Student: Which surface of the target does the binder cover? The target is a flavin reductase from Amycolatopsis, and the binder is a 75-residue minibinder.

Target: MPIDENEFRTLFAAVPATVAVVTAVDLRGRPHGLTSTTICALAKDPPLLAVSVDERSNTLRAIREAGGFAVNFLAGGRDLLAGAFATKSPDKFAGLRIRPSAAGRGAPILVDDCFAHAECVVWQEVKAGDHALVLGRIEATARYPGKPLLYHDRGFLTATTSTLGVH

Starting binder: MSRAERRIRRALRELREELRELKEEAKERGLDYEREKRLFEKHYELIGEAFEKLPPRTAREIVDELREIMREYES

The two are predicted to dock like this:
């Protein structure tokens, strides 16, 4: 018998994850985004990542309409931003500095809030239960100063680099 | 070419020129963030107008041109 929903949530709460906001623009020119802890480095050739997205999300609809998206890996101290994009609030982008991605088909890049981002075109989409697994070919990336925001045990942390073994 | 298409293509040319000017001015005076914000808002408005007012194939051409404008701005 498979595990139940509570057991699933308990398991994955214990697994530390990076926190990202996945963004896209729809055919009406409206930005959408959702918080994700499911980003996977998938392949090097072609350069692919994967993200699991709820089948009913407006962000998935925008991804399908645009054929592209961005993955905005949040820097430490952006707990409230991560929380806002985990809800269906209509004003998620208010007060944020965003840039339309050329390589990611217009997807908003959160220019002040990330330690890194990836700009993607949709490579493939796979149905997976109540989610779609979206494979993106990474067309462009950038890195910025800052430590990663992490999610662990239902709380946010900022990563700290160990100096052991680094010289 | 429809009146809507002519107006939208004019707006694209103006957006390209304004982004070029913004980038050049930033070299000496720093980036005018408010102007950049307004131009990016215009970019998103043009996507919506294109799909509202133009045939789908033409709207996709407009969006492709917007991608090229942004690629140039980023370079």

Tutor: It covers a patch of strands and loops, where the target's Val25, Leu27, Gly29, Pro100 and Ala102 offer nonpolar surface and Arg97, Arg99 and Arg105 add positive charge. The binder meets it with its second and third helices. All the structures here, like every change in binding, are computed rather than measured.

Student: What does Y33L do, in the binder's second helix?

Tutor: The design ranks higher and becomes the running best. Tyr33 rests against the target's Arg97, and Leu33 does too. Leucine may suit the nonpolar stem of that arginine, but the contacts alone don't explain the gain.

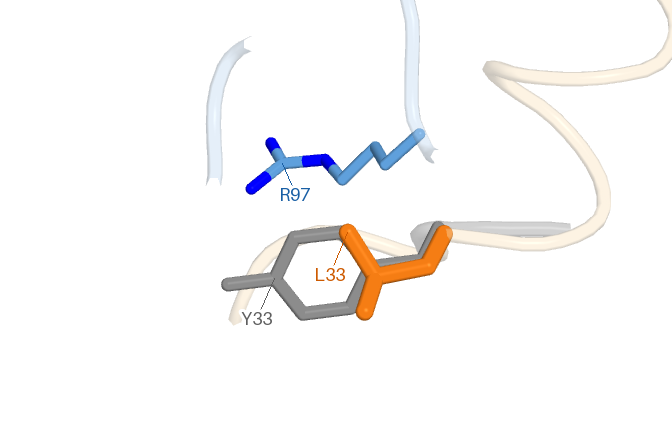
Y33L beside the target's Arg97, with the old side chain in gray, the new one in orange and target residues in blue. In every panel, a dashed line is a polar contact in that particular model; a bond that most other predictions lack is treated as absent in the text.

Student: With Leu33 in place, what about M70V in the third helix?

Tutor: That is a large predicted loss. Val70 still touches the target's Pro100 and Ala102, as Met70 does, but the binder's Glu74 stops packing against the target's Arg99. Short, branched valine probably fills the space less well than flexible methionine.

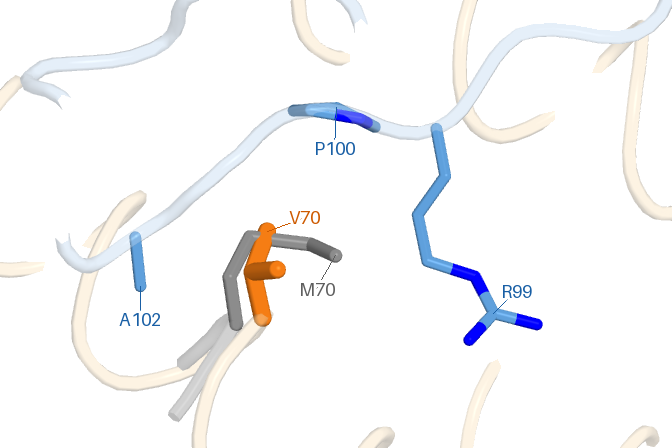
M70V with the target's Arg99, Pro100 and Ala102.

Student: And R71H, next door?

Tutor: It ranks lower. Arg71 lies against the target's Ala102, whereas His71 only grazes it. The binder's Arg67 picks up a contact with that alanine, apparently without making up the difference.

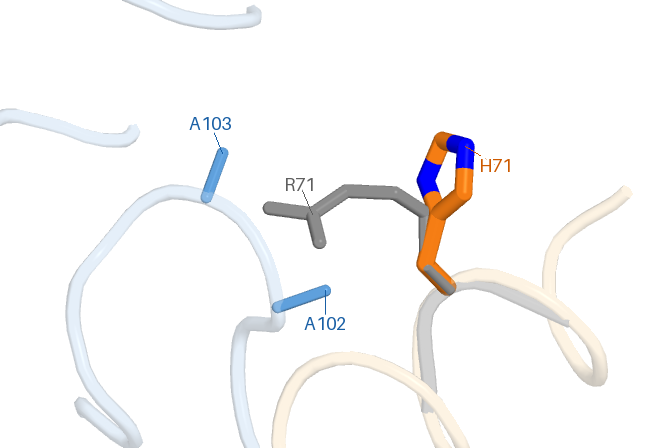
R71H near the target's Ala102 and Ala103.

Student: Back in the second helix, how does Y44F fare?

Tutor: It is expected to be a much weaker binder. Tyr44 packs against the target's Val25 and Pro100 and hydrogen-bonds to the backbone of Gly106. With phenylalanine, no reliable pose emerges. Only the hydroxyl is removed, which suggests that this hydrogen bond helps locate the helix.

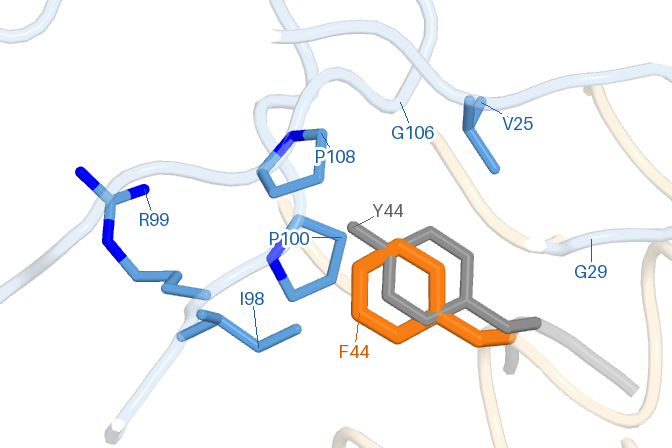
Y44F among the target's Val25, Gly29, Pro100 and Gly106.

Student: What happens with F51L, further along that helix?

Tutor: The design ranks far lower. Phe51 leans on the target's Leu27, and with leucine the binder has no dependable placement. Both side chains are hydrophobic, so the shape of the ring may be what matters.

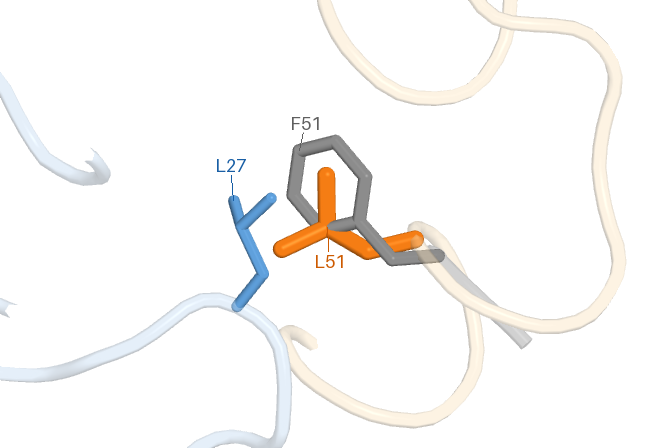
F51L, laid onto the earlier design's pose, beside the target's Leu27.

Student: What about E36Y?

Tutor: It makes a much poorer predicted binder. Glu36, in the second helix, forms a salt bridge with the target's Arg97. Tyrosine has no negative charge to offer, and the modelled complex becomes uncertain.

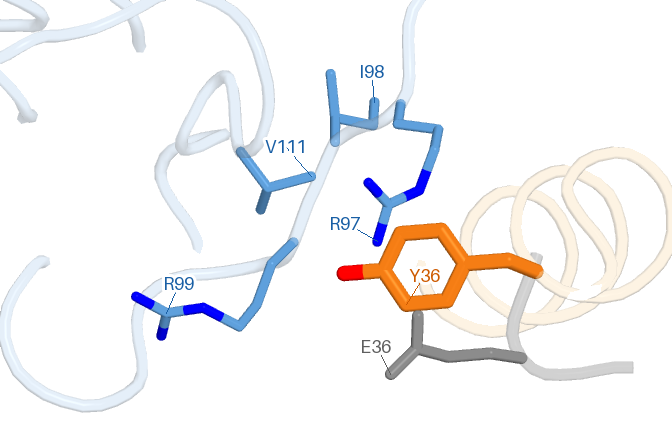
E36Y with the target's Arg97, Ile98 and Arg99.

Student: How does Y44W compare with the running best?

Tutor: It ranks far lower, without a trustworthy pose. Tryptophan can donate a hydrogen bond, but from a different point on a bulkier ring system. It probably cannot reach the target's Gly106 while fitting against Val25 and Pro100 as tyrosine does.

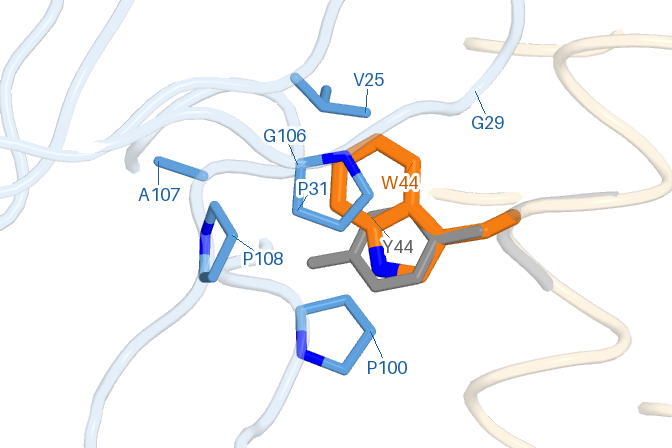
Y44W, laid onto the earlier design's pose, near the target's Val25, Pro100 and Gly106.

Student: And a small polar side chain, with E36S?

Tutor: The predicted loss is large, and the binding position is unresolved. Serine is too short and uncharged to replace the salt bridge to the target's Arg97. Since small and large replacements both fare badly, the missing charge is the likely cause.

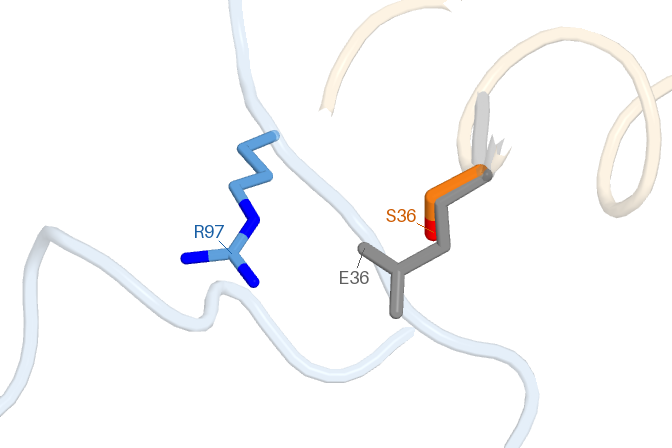
E36S, laid onto the earlier design's pose, facing the target's Arg97.

Student: What does F51H do?

Tutor: It is expected to be a stronger binder, and it takes over as the running best. His51 packs on the target's Leu27, just as Phe51 does. Histidine keeps a flat ring and adds polar nitrogens, which may suit a site beside a loop, though the unchanged contact leaves the reason open.

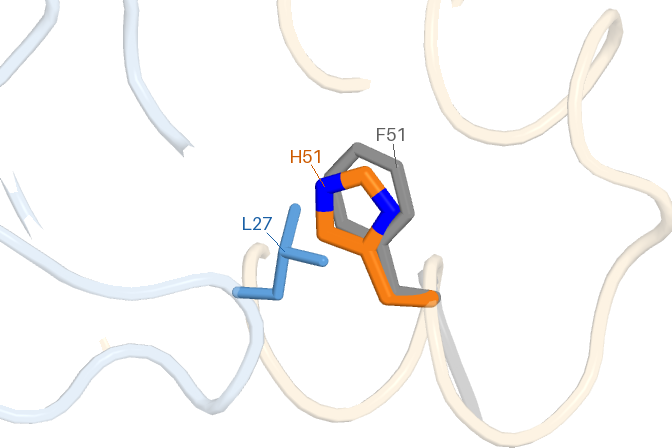
F51H against the target's Leu27.

Student: From the design with Leu33 and His51, what does H51I give?

Tutor: A large predicted loss. The histidine ring rests on the target's Leu27, while the isoleucine design finds no convincing pose. As with leucine, a branched aliphatic side chain seems a poor stand-in for a ring.

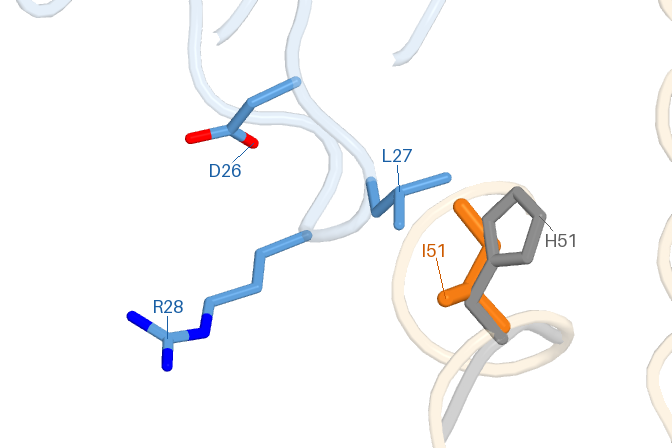
H51I, laid onto the earlier design's pose, by the target's Asp26, Leu27 and Arg28.

Student: What about L31I, in a loop of the binder?

Tutor: The ranking is essentially unchanged, so Leu31 stays. Either side chain only brushes the target's Arg97, and so peripheral a contact probably cares little about branching.

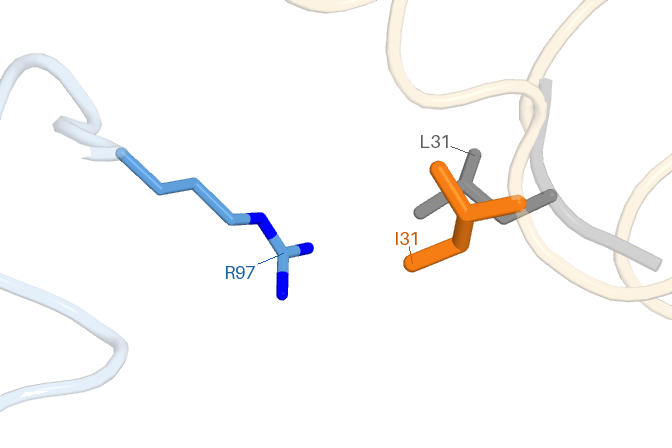
L31I near the target's Arg97.

Student: How does E36P turn out?

Tutor: It ranks far lower, and its placement is unreliable. The salt bridge to the target's Arg97 cannot form. Proline also lacks the backbone NH that a helix uses for hydrogen bonding, which may add to the damage.

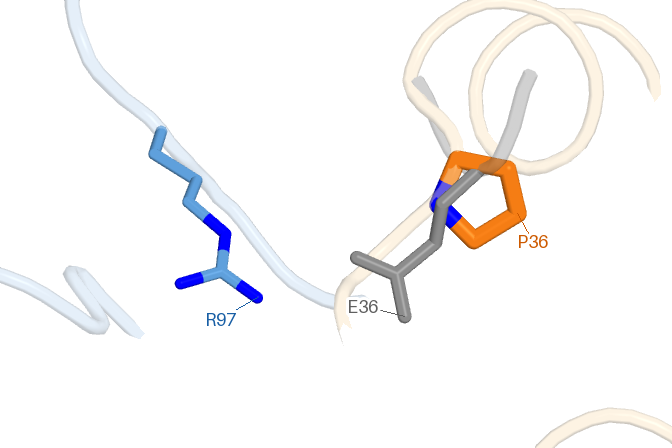
E36P, laid onto the earlier design's pose, opposite the target's Arg97.

Student: And E36Y, now that His51 is present?

Tutor: It is again a much poorer predicted binder, with no credible pose. The gain at position 51 does not appear to make the pairing of Glu36 with the target's Arg97 dispensable.

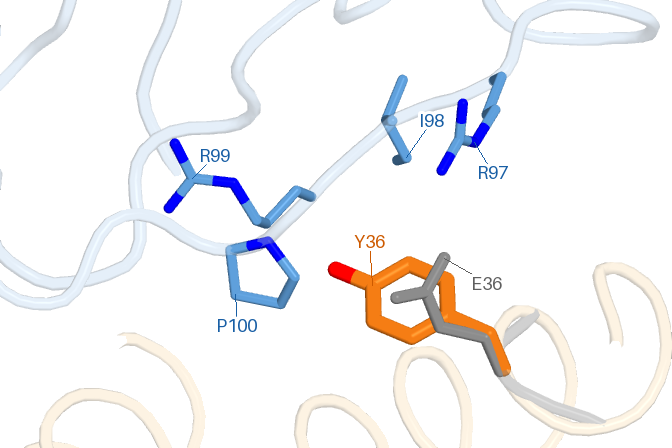
E36Y, laid onto the earlier design's pose, near the target's Arg97, Arg99 and Pro100.

Student: What does E74K do, at the end of the third helix?

Tutor: It brings a large predicted loss. Glu74 packs against the target's Arg99, forms a salt bridge with it and hydrogen-bonds to the backbone of Ala102, though it also sits near the negative Glu119. Lysine might suit Glu119, but it would repel Arg99, and the design has no settled pose. The arginine seems the more important partner.

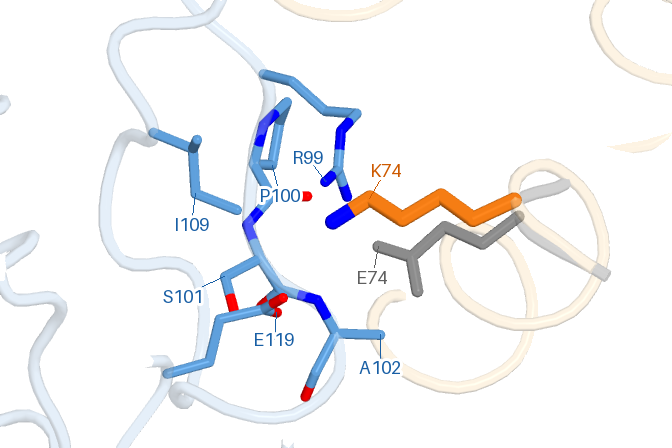
E74K, laid onto the earlier design's pose, with the target's Arg99, Ala102 and Glu119.

Student: What about Y44R?

Tutor: That design is expected to be a far weaker binder, and its pose is uncertain. In the running best, Tyr44 covers the target's Val25, Gly29 and Pro100 and bonds to the Gly106 backbone. Arginine can donate hydrogen bonds, but a flexible, charged chain is probably a poor match for this nonpolar spot.

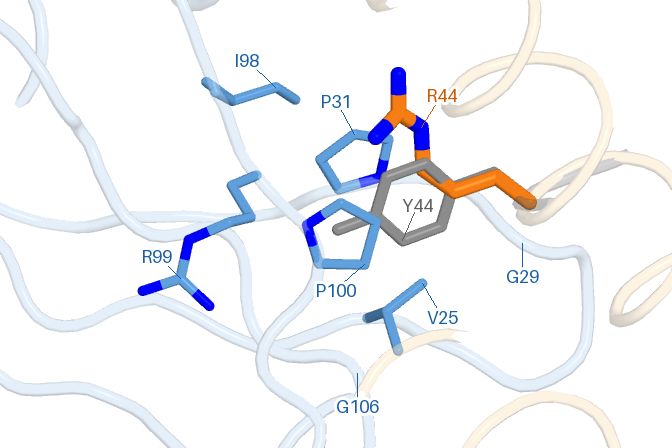
Y44R, laid onto the earlier design's pose, among the target's Val25, Gly29, Pro100 and Gly106.

Student: And Y44H?

Tutor: It ranks far lower too, with no reliable placement. Histidine has a ring and a polar group, but is probably too short to reach the target's Gly106. Taken together, the substitutions here suggest that the site needs both tyrosine's ring and its precisely placed hydroxyl.

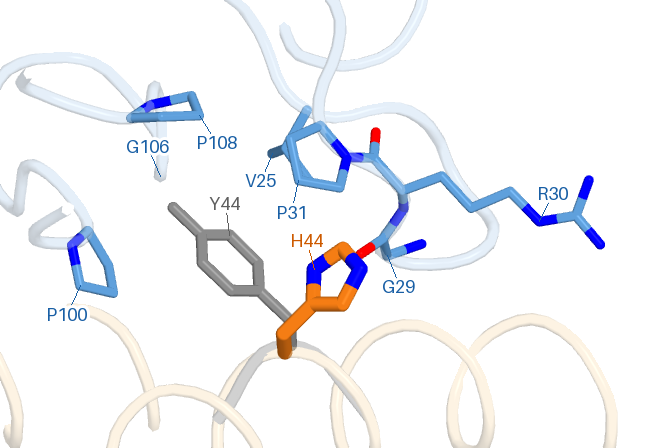
Y44H, laid onto the earlier design's pose, near the target's Val25, Pro100 and Gly106.

Student: How does R71I fare?

Tutor: It ranks about level, so Arg71 is kept. In the running best, Arg71 only skims the target's Ala102, whereas Ile71 packs against it. The binder's Arg67 trades its packing on the target's Arg105 for packing and a backbone hydrogen bond at Ala102, and Met70 gains contact with the target's Arg99. Meanwhile Glu74 loses its bond to Ala102 but escapes Glu119. These shifts may simply cancel.

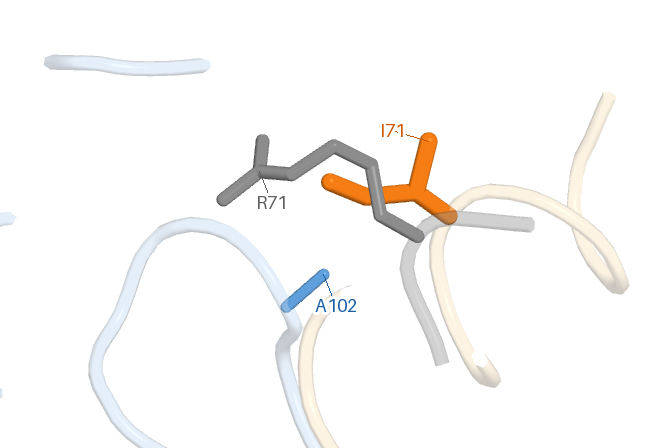
R71I beside the target's Ala102.

Student: What does R67L do, in the same helix?

Tutor: It is a predicted gain and becomes the running best. Arg67 packs against the target's Arg105, putting like charges close together. Leu67 keeps the packing without the repulsion, and the binder's Asp64 now forms a salt bridge with Arg105. The binder's Ile47 also reaches the target's Val25, and Met70 reaches Arg99. Relieving the charge conflict plausibly lets both helices settle in.

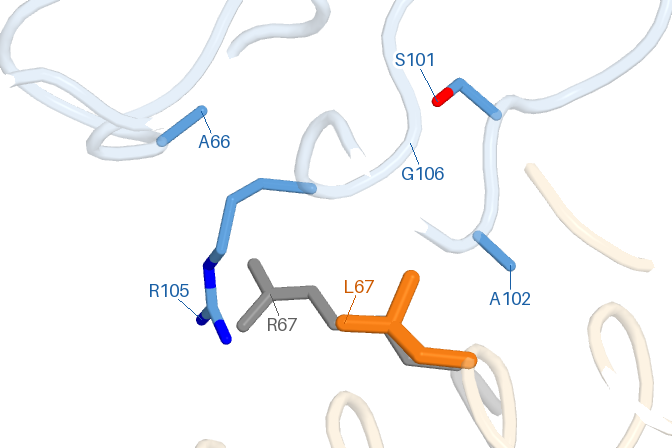
R67L with the target's Ala102, Arg105 and Gly106.

Student: Which design is best overall?

Tutor: The one carrying Y33L, F51H and R67L. It ranks far higher than the start, and its interface is predicted with confidence.

Final binder: MSRAERRIRRALRELREELRELKEEAKERGLDLEREKRLFEKHYELIGEAHEKLPPRTAREIVDELLEIMREYES

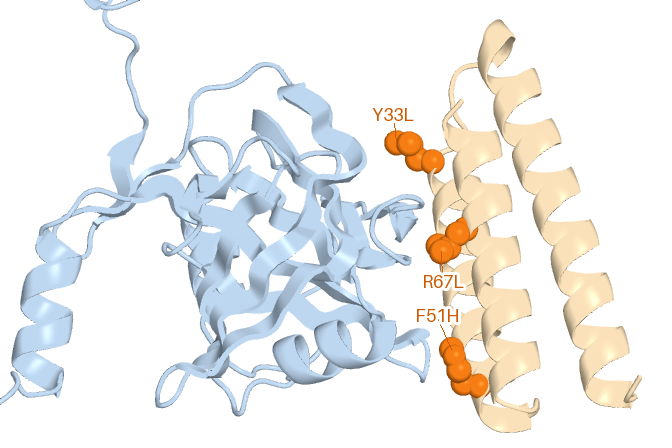
The whole final complex, with the target in pale blue, the binder in pale orange and the side chains that differ from the start as orange spheres.

Student: So what does this target want from a binder?

Tutor: The predictions favor acidic partners for its arginines: the binder's Glu36 for Arg97, Glu74 for Arg99 and Asp64 for Arg105. They favor leucine at binder positions 33 and 67, lying against Arg97 and Arg105.

In the middle, they favor Tyr44, with its ring on the target's Val25, Gly29 and Pro100 and its hydroxyl at the Gly106 backbone, and long, flexible Met70 across Arg99, Pro100 and Ala102. The binder's Phe40, His43 and Ile47 add packing, though no substitution tests them. At position 51 they favor a flat ring against the target's Leu27, especially histidine, which in the final model also hydrogen-bonds to that residue's backbone.

They argue against losing the charge at binder position 36, placing positive charge at 67 or 74, and replacing Tyr44 even with a close relative. Branched aliphatic side chains at 51, valine at 70 and histidine at 71 are also predicted to weaken binding.